The target is a DUF4440 domain-containing protein from Valvatida.

Target sequence, possibly a single domain: MEGAKAAIEAKKAEWKRHFEENNLKAIGEIYAVDCKLLPHGKPTVHGRHDIPDGLKELRMKGTTSLSWETDELGPMTGNGDVIFELGNYKFLKSDGSSVTEGKHVVIWKKASNGYEMYIDIFNENK

Starting nanobody, numbered sequentially along the chain: QVQLQESGGGLVQAGGSLRLSCAASGNIGSRQSMGWYRQAPGKEREFVAAINSLGMTFYADSVKGRFTISRDNAKNTVYLQMNSLKPEDTAVYYCASNLDEYWGQGTQVTVSS

Every structure and outcome here was computed, and none was measured.

## Trial 1

R31N+Q32Y+S53K was predicted to weaken binding greatly, and no reliable complex emerged. Binder R31 and Q32 had only grazed target D71 and E72, but S53 in CDR2 had hydrogen-bonded to E72. Lysine may have been too long for that arrangement despite its complementary charge, though no swap was isolated.

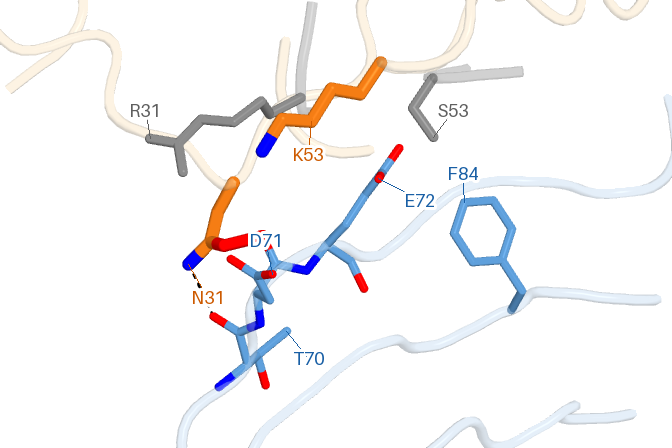
S53K and R31N near target D71 and E72, with old side chains gray, new ones orange and target residues blue. Dashes in these pictures mark polar contacts in a single prediction; the discussion ignores those that don't recur across predictions.

## Trial 2

With D100S, predicted affinity was higher, and this became the parent sequence. The CDR3 aspartate had brushed target G3 and K5, whereas serine brushed only K5. Binder S33, N98 and L99 gained packing against target E72, L73 and P75, respectively. A smaller, neutral residue perhaps let the loops settle closer to that strand.

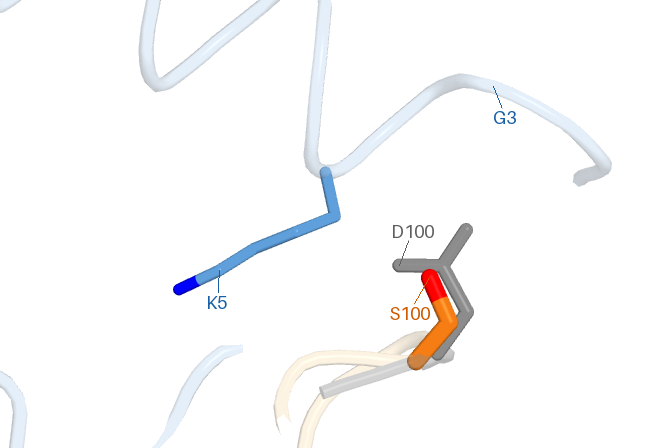
D100S beside target G3 and K5.

## Trial 3

Q32N lowered predicted affinity. In the parent sequence, this CDR1 glutamine hydrogen-bonded to the backbone of target D71. Asparagine offered the same amide one carbon shorter and lost the bond, probably for lack of reach.

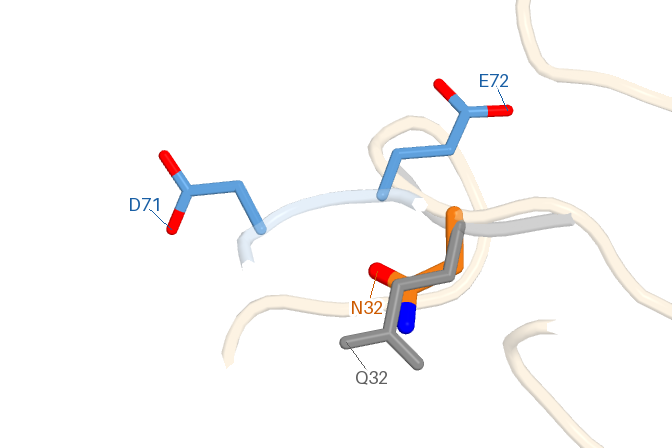
Q32N beside target D71 and E72.

## Trial 4

Predicted affinity fell sharply with R31E+S33Y+F58L, which could not be placed reliably on the target. Binder S33 had hydrogen-bonded to target E72, and F58 had covered target P75 through G78. Tyrosine may have crowded the serine's site, while E31 put a negative charge near the target's acidic D71 and E72.

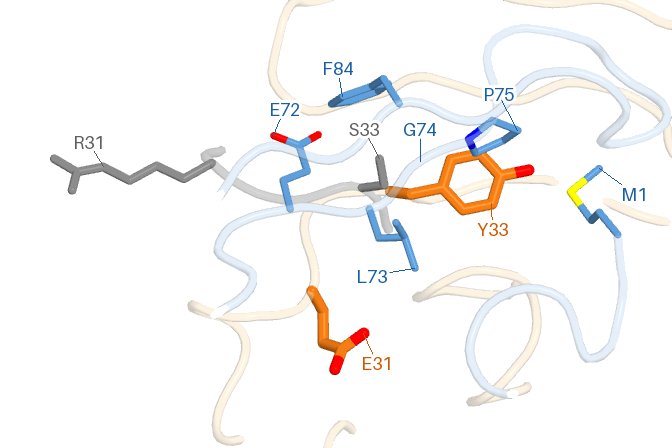
S33Y and R31E with target E72 through P75 and F84.

## Trial 5

F58Y+L99Y was predicted to weaken binding severely and left the docking uncertain. Binder L99 had nestled among target M1, L73, G74, P75 and I83, a largely nonpolar patch that may suit an aliphatic chain better than a phenol. The hydroxyl added at binder position 58 could also have contributed.

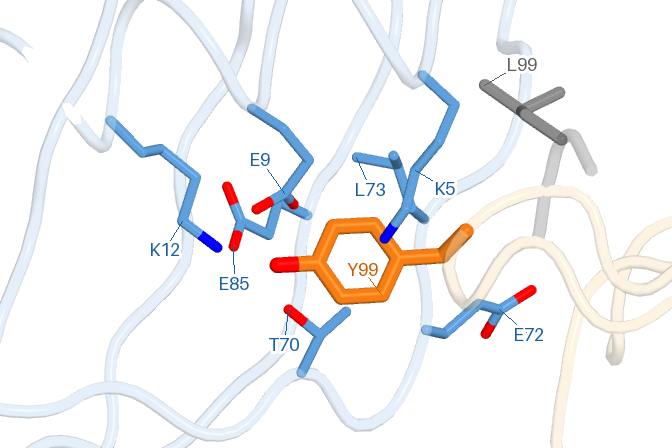
L99Y laid onto the earlier design's pose, with target K5, E72 and L73.

## Trial 6

L99I left predicted affinity essentially unchanged, and the parent sequence stayed. Isoleucine kept target M1, L73 and I83 while trading G74 and P75 for K5. The patch apparently accepted either branching pattern at this size.

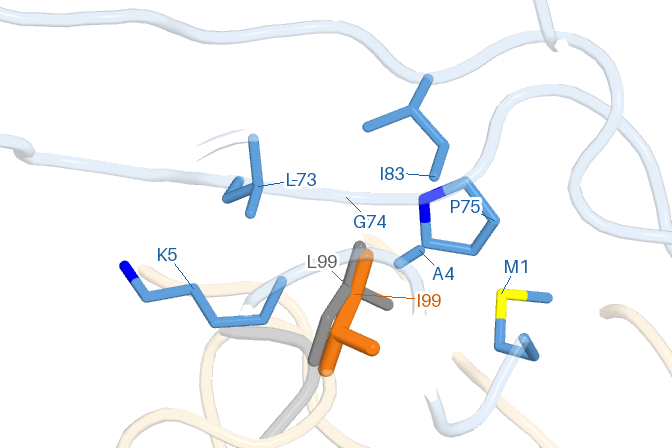
L99I among target M1, K5, L73 and I83.

## Trial 7

For A50Y+L99S+S100P, predicted affinity was much lower, with no dependable binding geometry. Serine removed most of the nonpolar side chain that binder L99 had set against target L73 and I83. Tyrosine added bulk where binder A50 had skimmed target P75, and proline constrained CDR3. Any of these could have disrupted the fit.

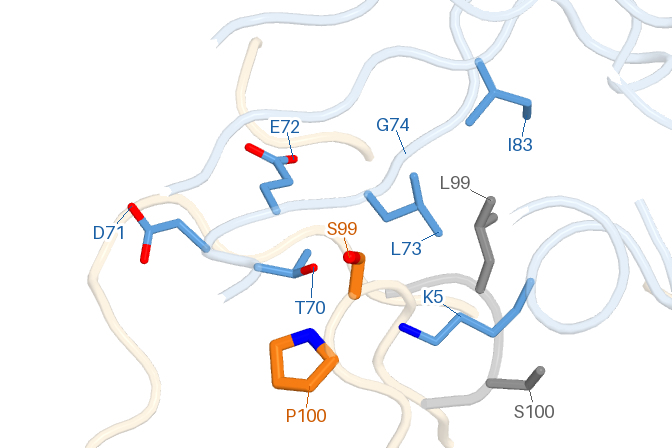
L99S and S100P laid onto the earlier design's pose, with target K5, L73 and I83.

## Trial 8

N98D alone was predicted to weaken binding greatly. The CDR3 asparagine had hydrogen-bonded to the backbone of target D71 and L73, whereas aspartate formed a salt bridge with target K5 instead. Binder Q32 and S33 also lost their hydrogen bonds to the target strand, despite new packing at target P75 and F84. The amide, which can donate hydrogen bonds as a carboxylate cannot, seemed to anchor this network.

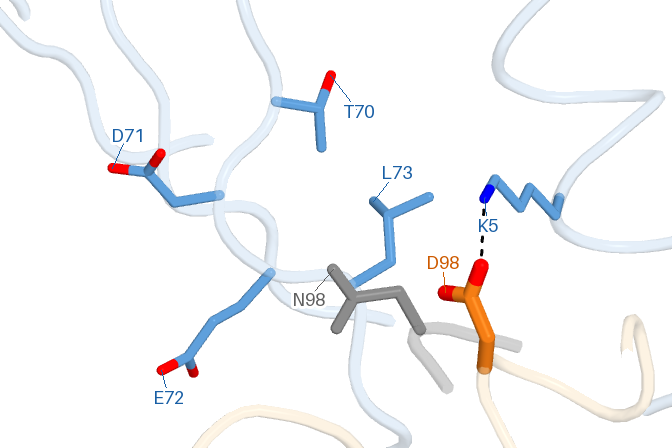
N98D with target K5 and D71 through L73.

## Trial 9

N52H+F58L+L99Y gave lower predicted affinity. Binder H52 preserved the asparagine's contacts with target P75 and F84. However, L58 lost target G78, Y99 lost target L73 and G74, and binder N98 lost its bond to target D71. New framework contacts, including a salt bridge from binder R45 to target E2, apparently did not compensate.

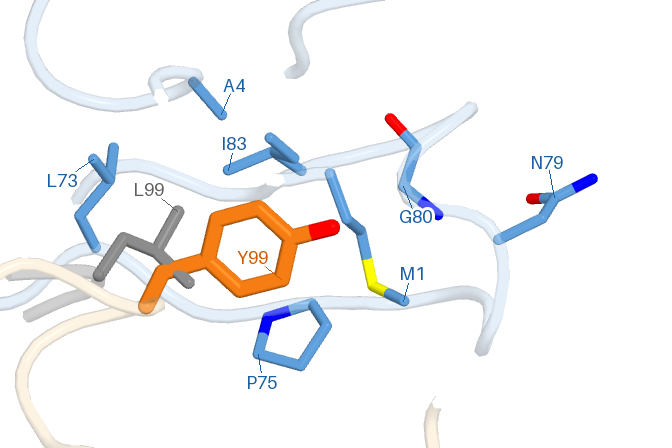
L99Y with target M1, A4, L73, P75 and I83.

## Trial 10

A large drop in predicted affinity followed S53N+L54T+F58N, and the binder's placement became unreliable. These CDR2 swaps replaced the serine bonded to target E72, a leucine grazing target M76, and the ring over target P75 through G78. A small amide probably covered that last surface poorly, though its share of the loss was unknown.

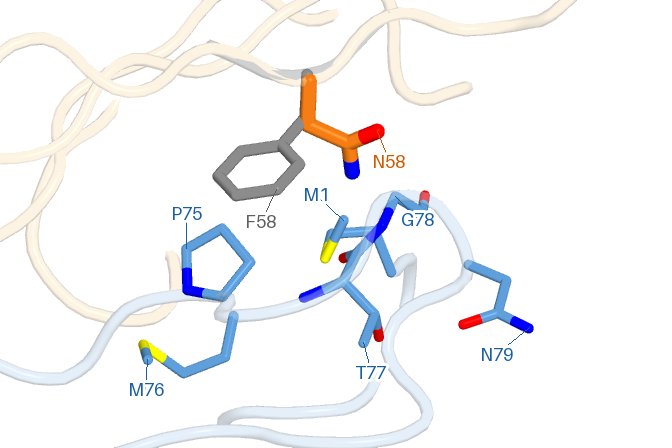
F58N laid onto the earlier design's pose, with target P75 through G78.

## Trial 11

Q32R+Y59F+L99I was predicted to strengthen binding and became the parent sequence. Binder R32 gave up the hydrogen bond to target D71, and position 59 still made no lasting contact. I99 lost target P75 but added E2, A4 and K5. Target E2 also gained a salt bridge with binder R45, a backbone hydrogen bond with S100 and packing from W103. Since L99I alone had been neutral, the gain probably involved the other swaps.

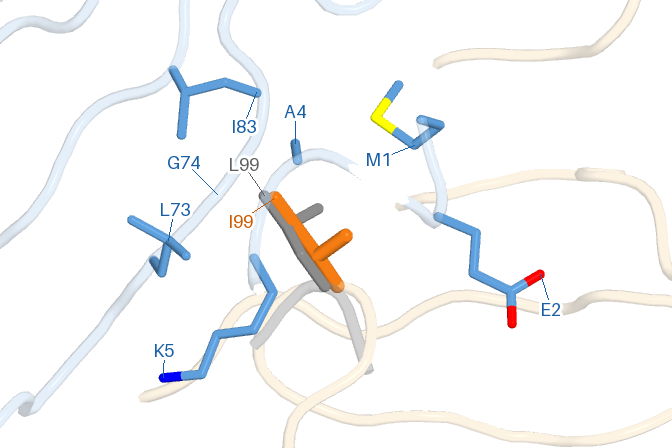
L99I among target E2, A4, K5, L73 and I83.

## Trial 12

Predicted affinity was far lower for R32N+I99L+S100D. Binder L99 lost target M1, E2 and K5, and N98 stopped resting against target L73. D100 hydrogen-bonded to the backbone of target G3 and K5 instead of E2. Even with these new bonds, the result echoed the earlier disadvantages of N32 and D100.

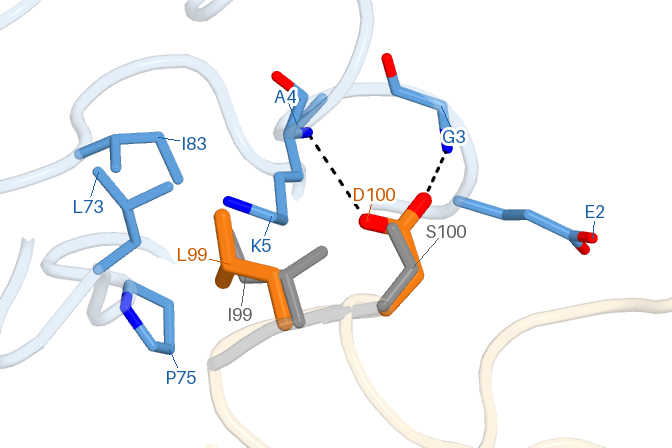
I99L and S100D with target E2 through K5, L73 and I83.

## Trial 13

N52M+F58H+N98H was predicted to weaken binding substantially, yielding no trustworthy complex. It removed binder amides that had hydrogen-bonded to the target backbone, N52 at P75 and N98 at D71 and L73, and made the ring at position 58 more polar. Losing N98 was a plausible cause, given trial 8.

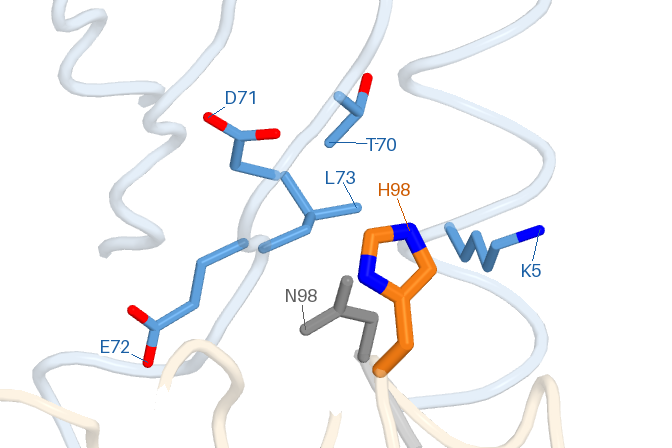
N98H beside target D71 through L73.

## Trial 14

With S53Y+F58L+S100Y, predicted affinity dropped steeply and no clear binding mode remained. Tyrosines replaced the binder serines bonded to target E72 and E2. Because L58 had been compatible with a defined complex in trial 9, crowding by these rings seemed the likelier explanation.

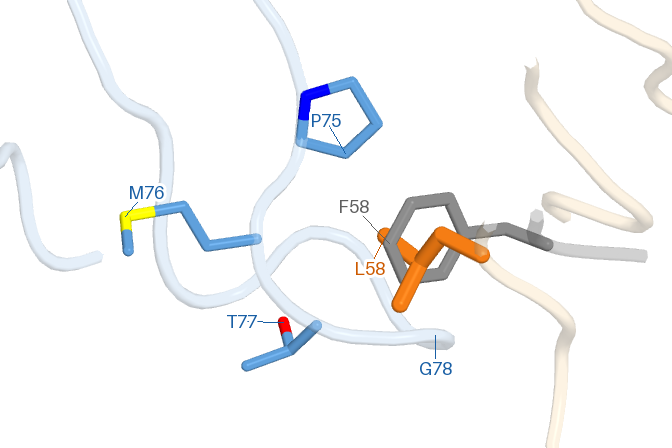
F58L beside target P75 through G78.

## Trial 15

S33Y+N52H also gave much lower predicted affinity and an unresolved binding geometry. Binder H52 had kept its contacts in trial 9, so suspicion fell on Y33, which may not have fitted where serine bonded to target E72.

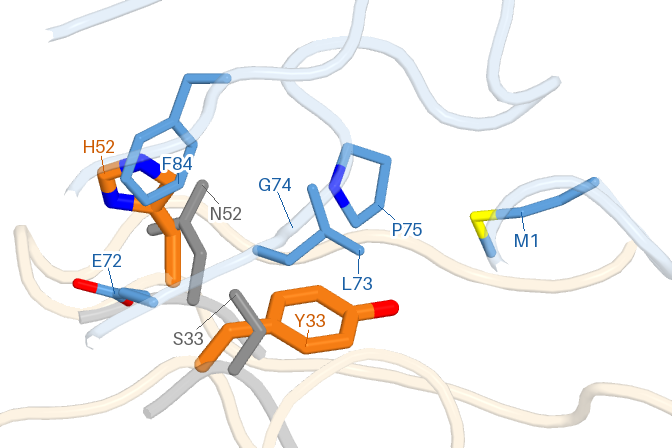
S33Y and N52H with target E72, P75 and F84.

## Trial 16

S33K+F58I was predicted to weaken binding markedly, with no credible docking. Isoleucine reduced the side chain over target P75 through G78, while lysine greatly lengthened the one facing target E72. As with tyrosine, size at binder position 33 may have been the obstacle, even with a favorable charge.

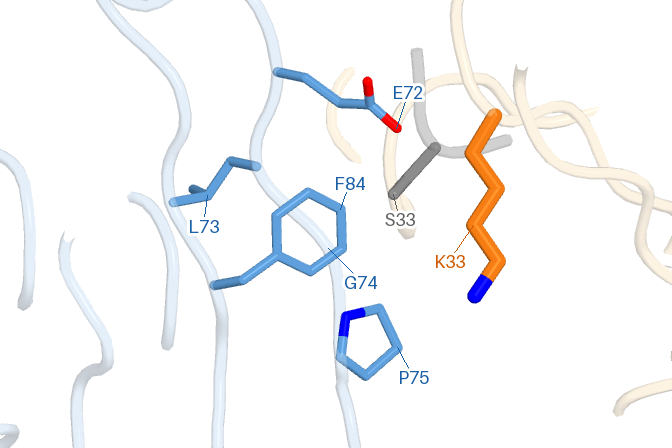
S33K with target E72 through P75.

## Trial 17

R32Y made predicted affinity far lower. Tyrosine lay against target D71, where arginine had only skimmed T70 through E72, and binder I99 lost target A4. These contacts did not explain so large a drop, though losing a positive charge near acidic residues may have mattered.

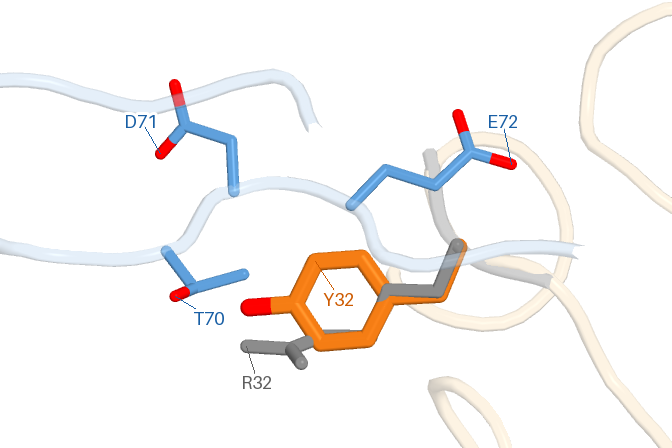
R32Y beside target T70 through E72.

## Trial 18

G29V+F58I raised predicted affinity, and both swaps were kept. Binder position 29 in CDR1 made no persistent contact as either residue. I58 held target P75 through T77, while framework F47 picked up target P75 and G78, and Y37 reached target M1. Binder S33 lost part of its hydrogen bonding to target E72, N52 its bond to P75, and I99 its contact with M1. The smaller I58 may have let the framework approach, but V29 could also have helped.

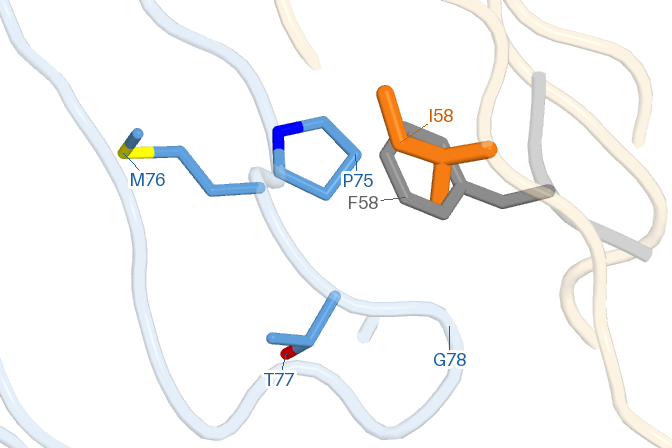
F58I beside target P75 through G78.

## What the target wants

The best design came from trial 18 and carried G29V+Q32R+F58I+Y59F+L99I+D100S. Its predicted affinity was far higher than at the start, and its interface was modelled with confidence.

Final sequence: QVQLQESGGGLVQAGGSLRLSCAASGNIVSRRSMGWYRQAPGKEREFVAAINSLGMTIFADSVKGRFTISRDNAKNTVYLQMNSLKPEDTAVYYCASNISEYWGQGTQVTVSS

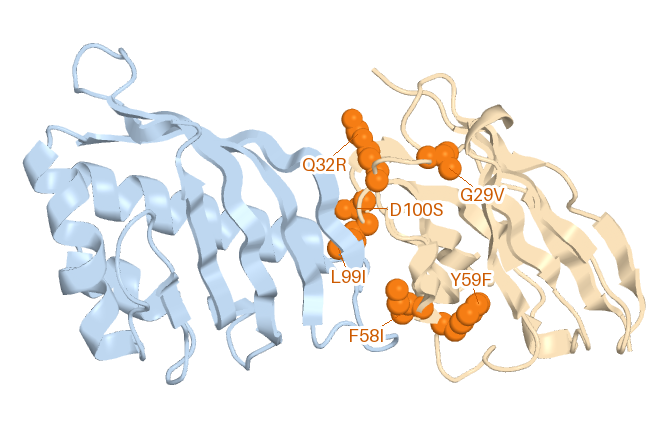
The final complex, with the target pale blue, the binder pale orange and side chains changed from the start as orange spheres.

The predictions favored compact polar residues along the target's D71 to L73 strand: binder S33 and S53 at E72, and N98 bonding to the backbone. They favored leucine or isoleucine at binder position 99 against target L73 and I83, and phenylalanine or isoleucine at 58 over target P75 through T77. Binder N52 rested against target F84, and E101 against target K5. Framework Y37, R45, F47 and W103 engaged the target's N-terminus, with R45 pairing with E2. Serine was preferred to aspartate at binder position 100, and glutamine or arginine served at 32.

The clearest swaps to avoid, each predicted to weaken binding alone, were N98D, Q32N and R32Y. Larger residues at binder positions 33 and 53, and tyrosine or serine at 99, also fared poorly, though they were only tried in combinations.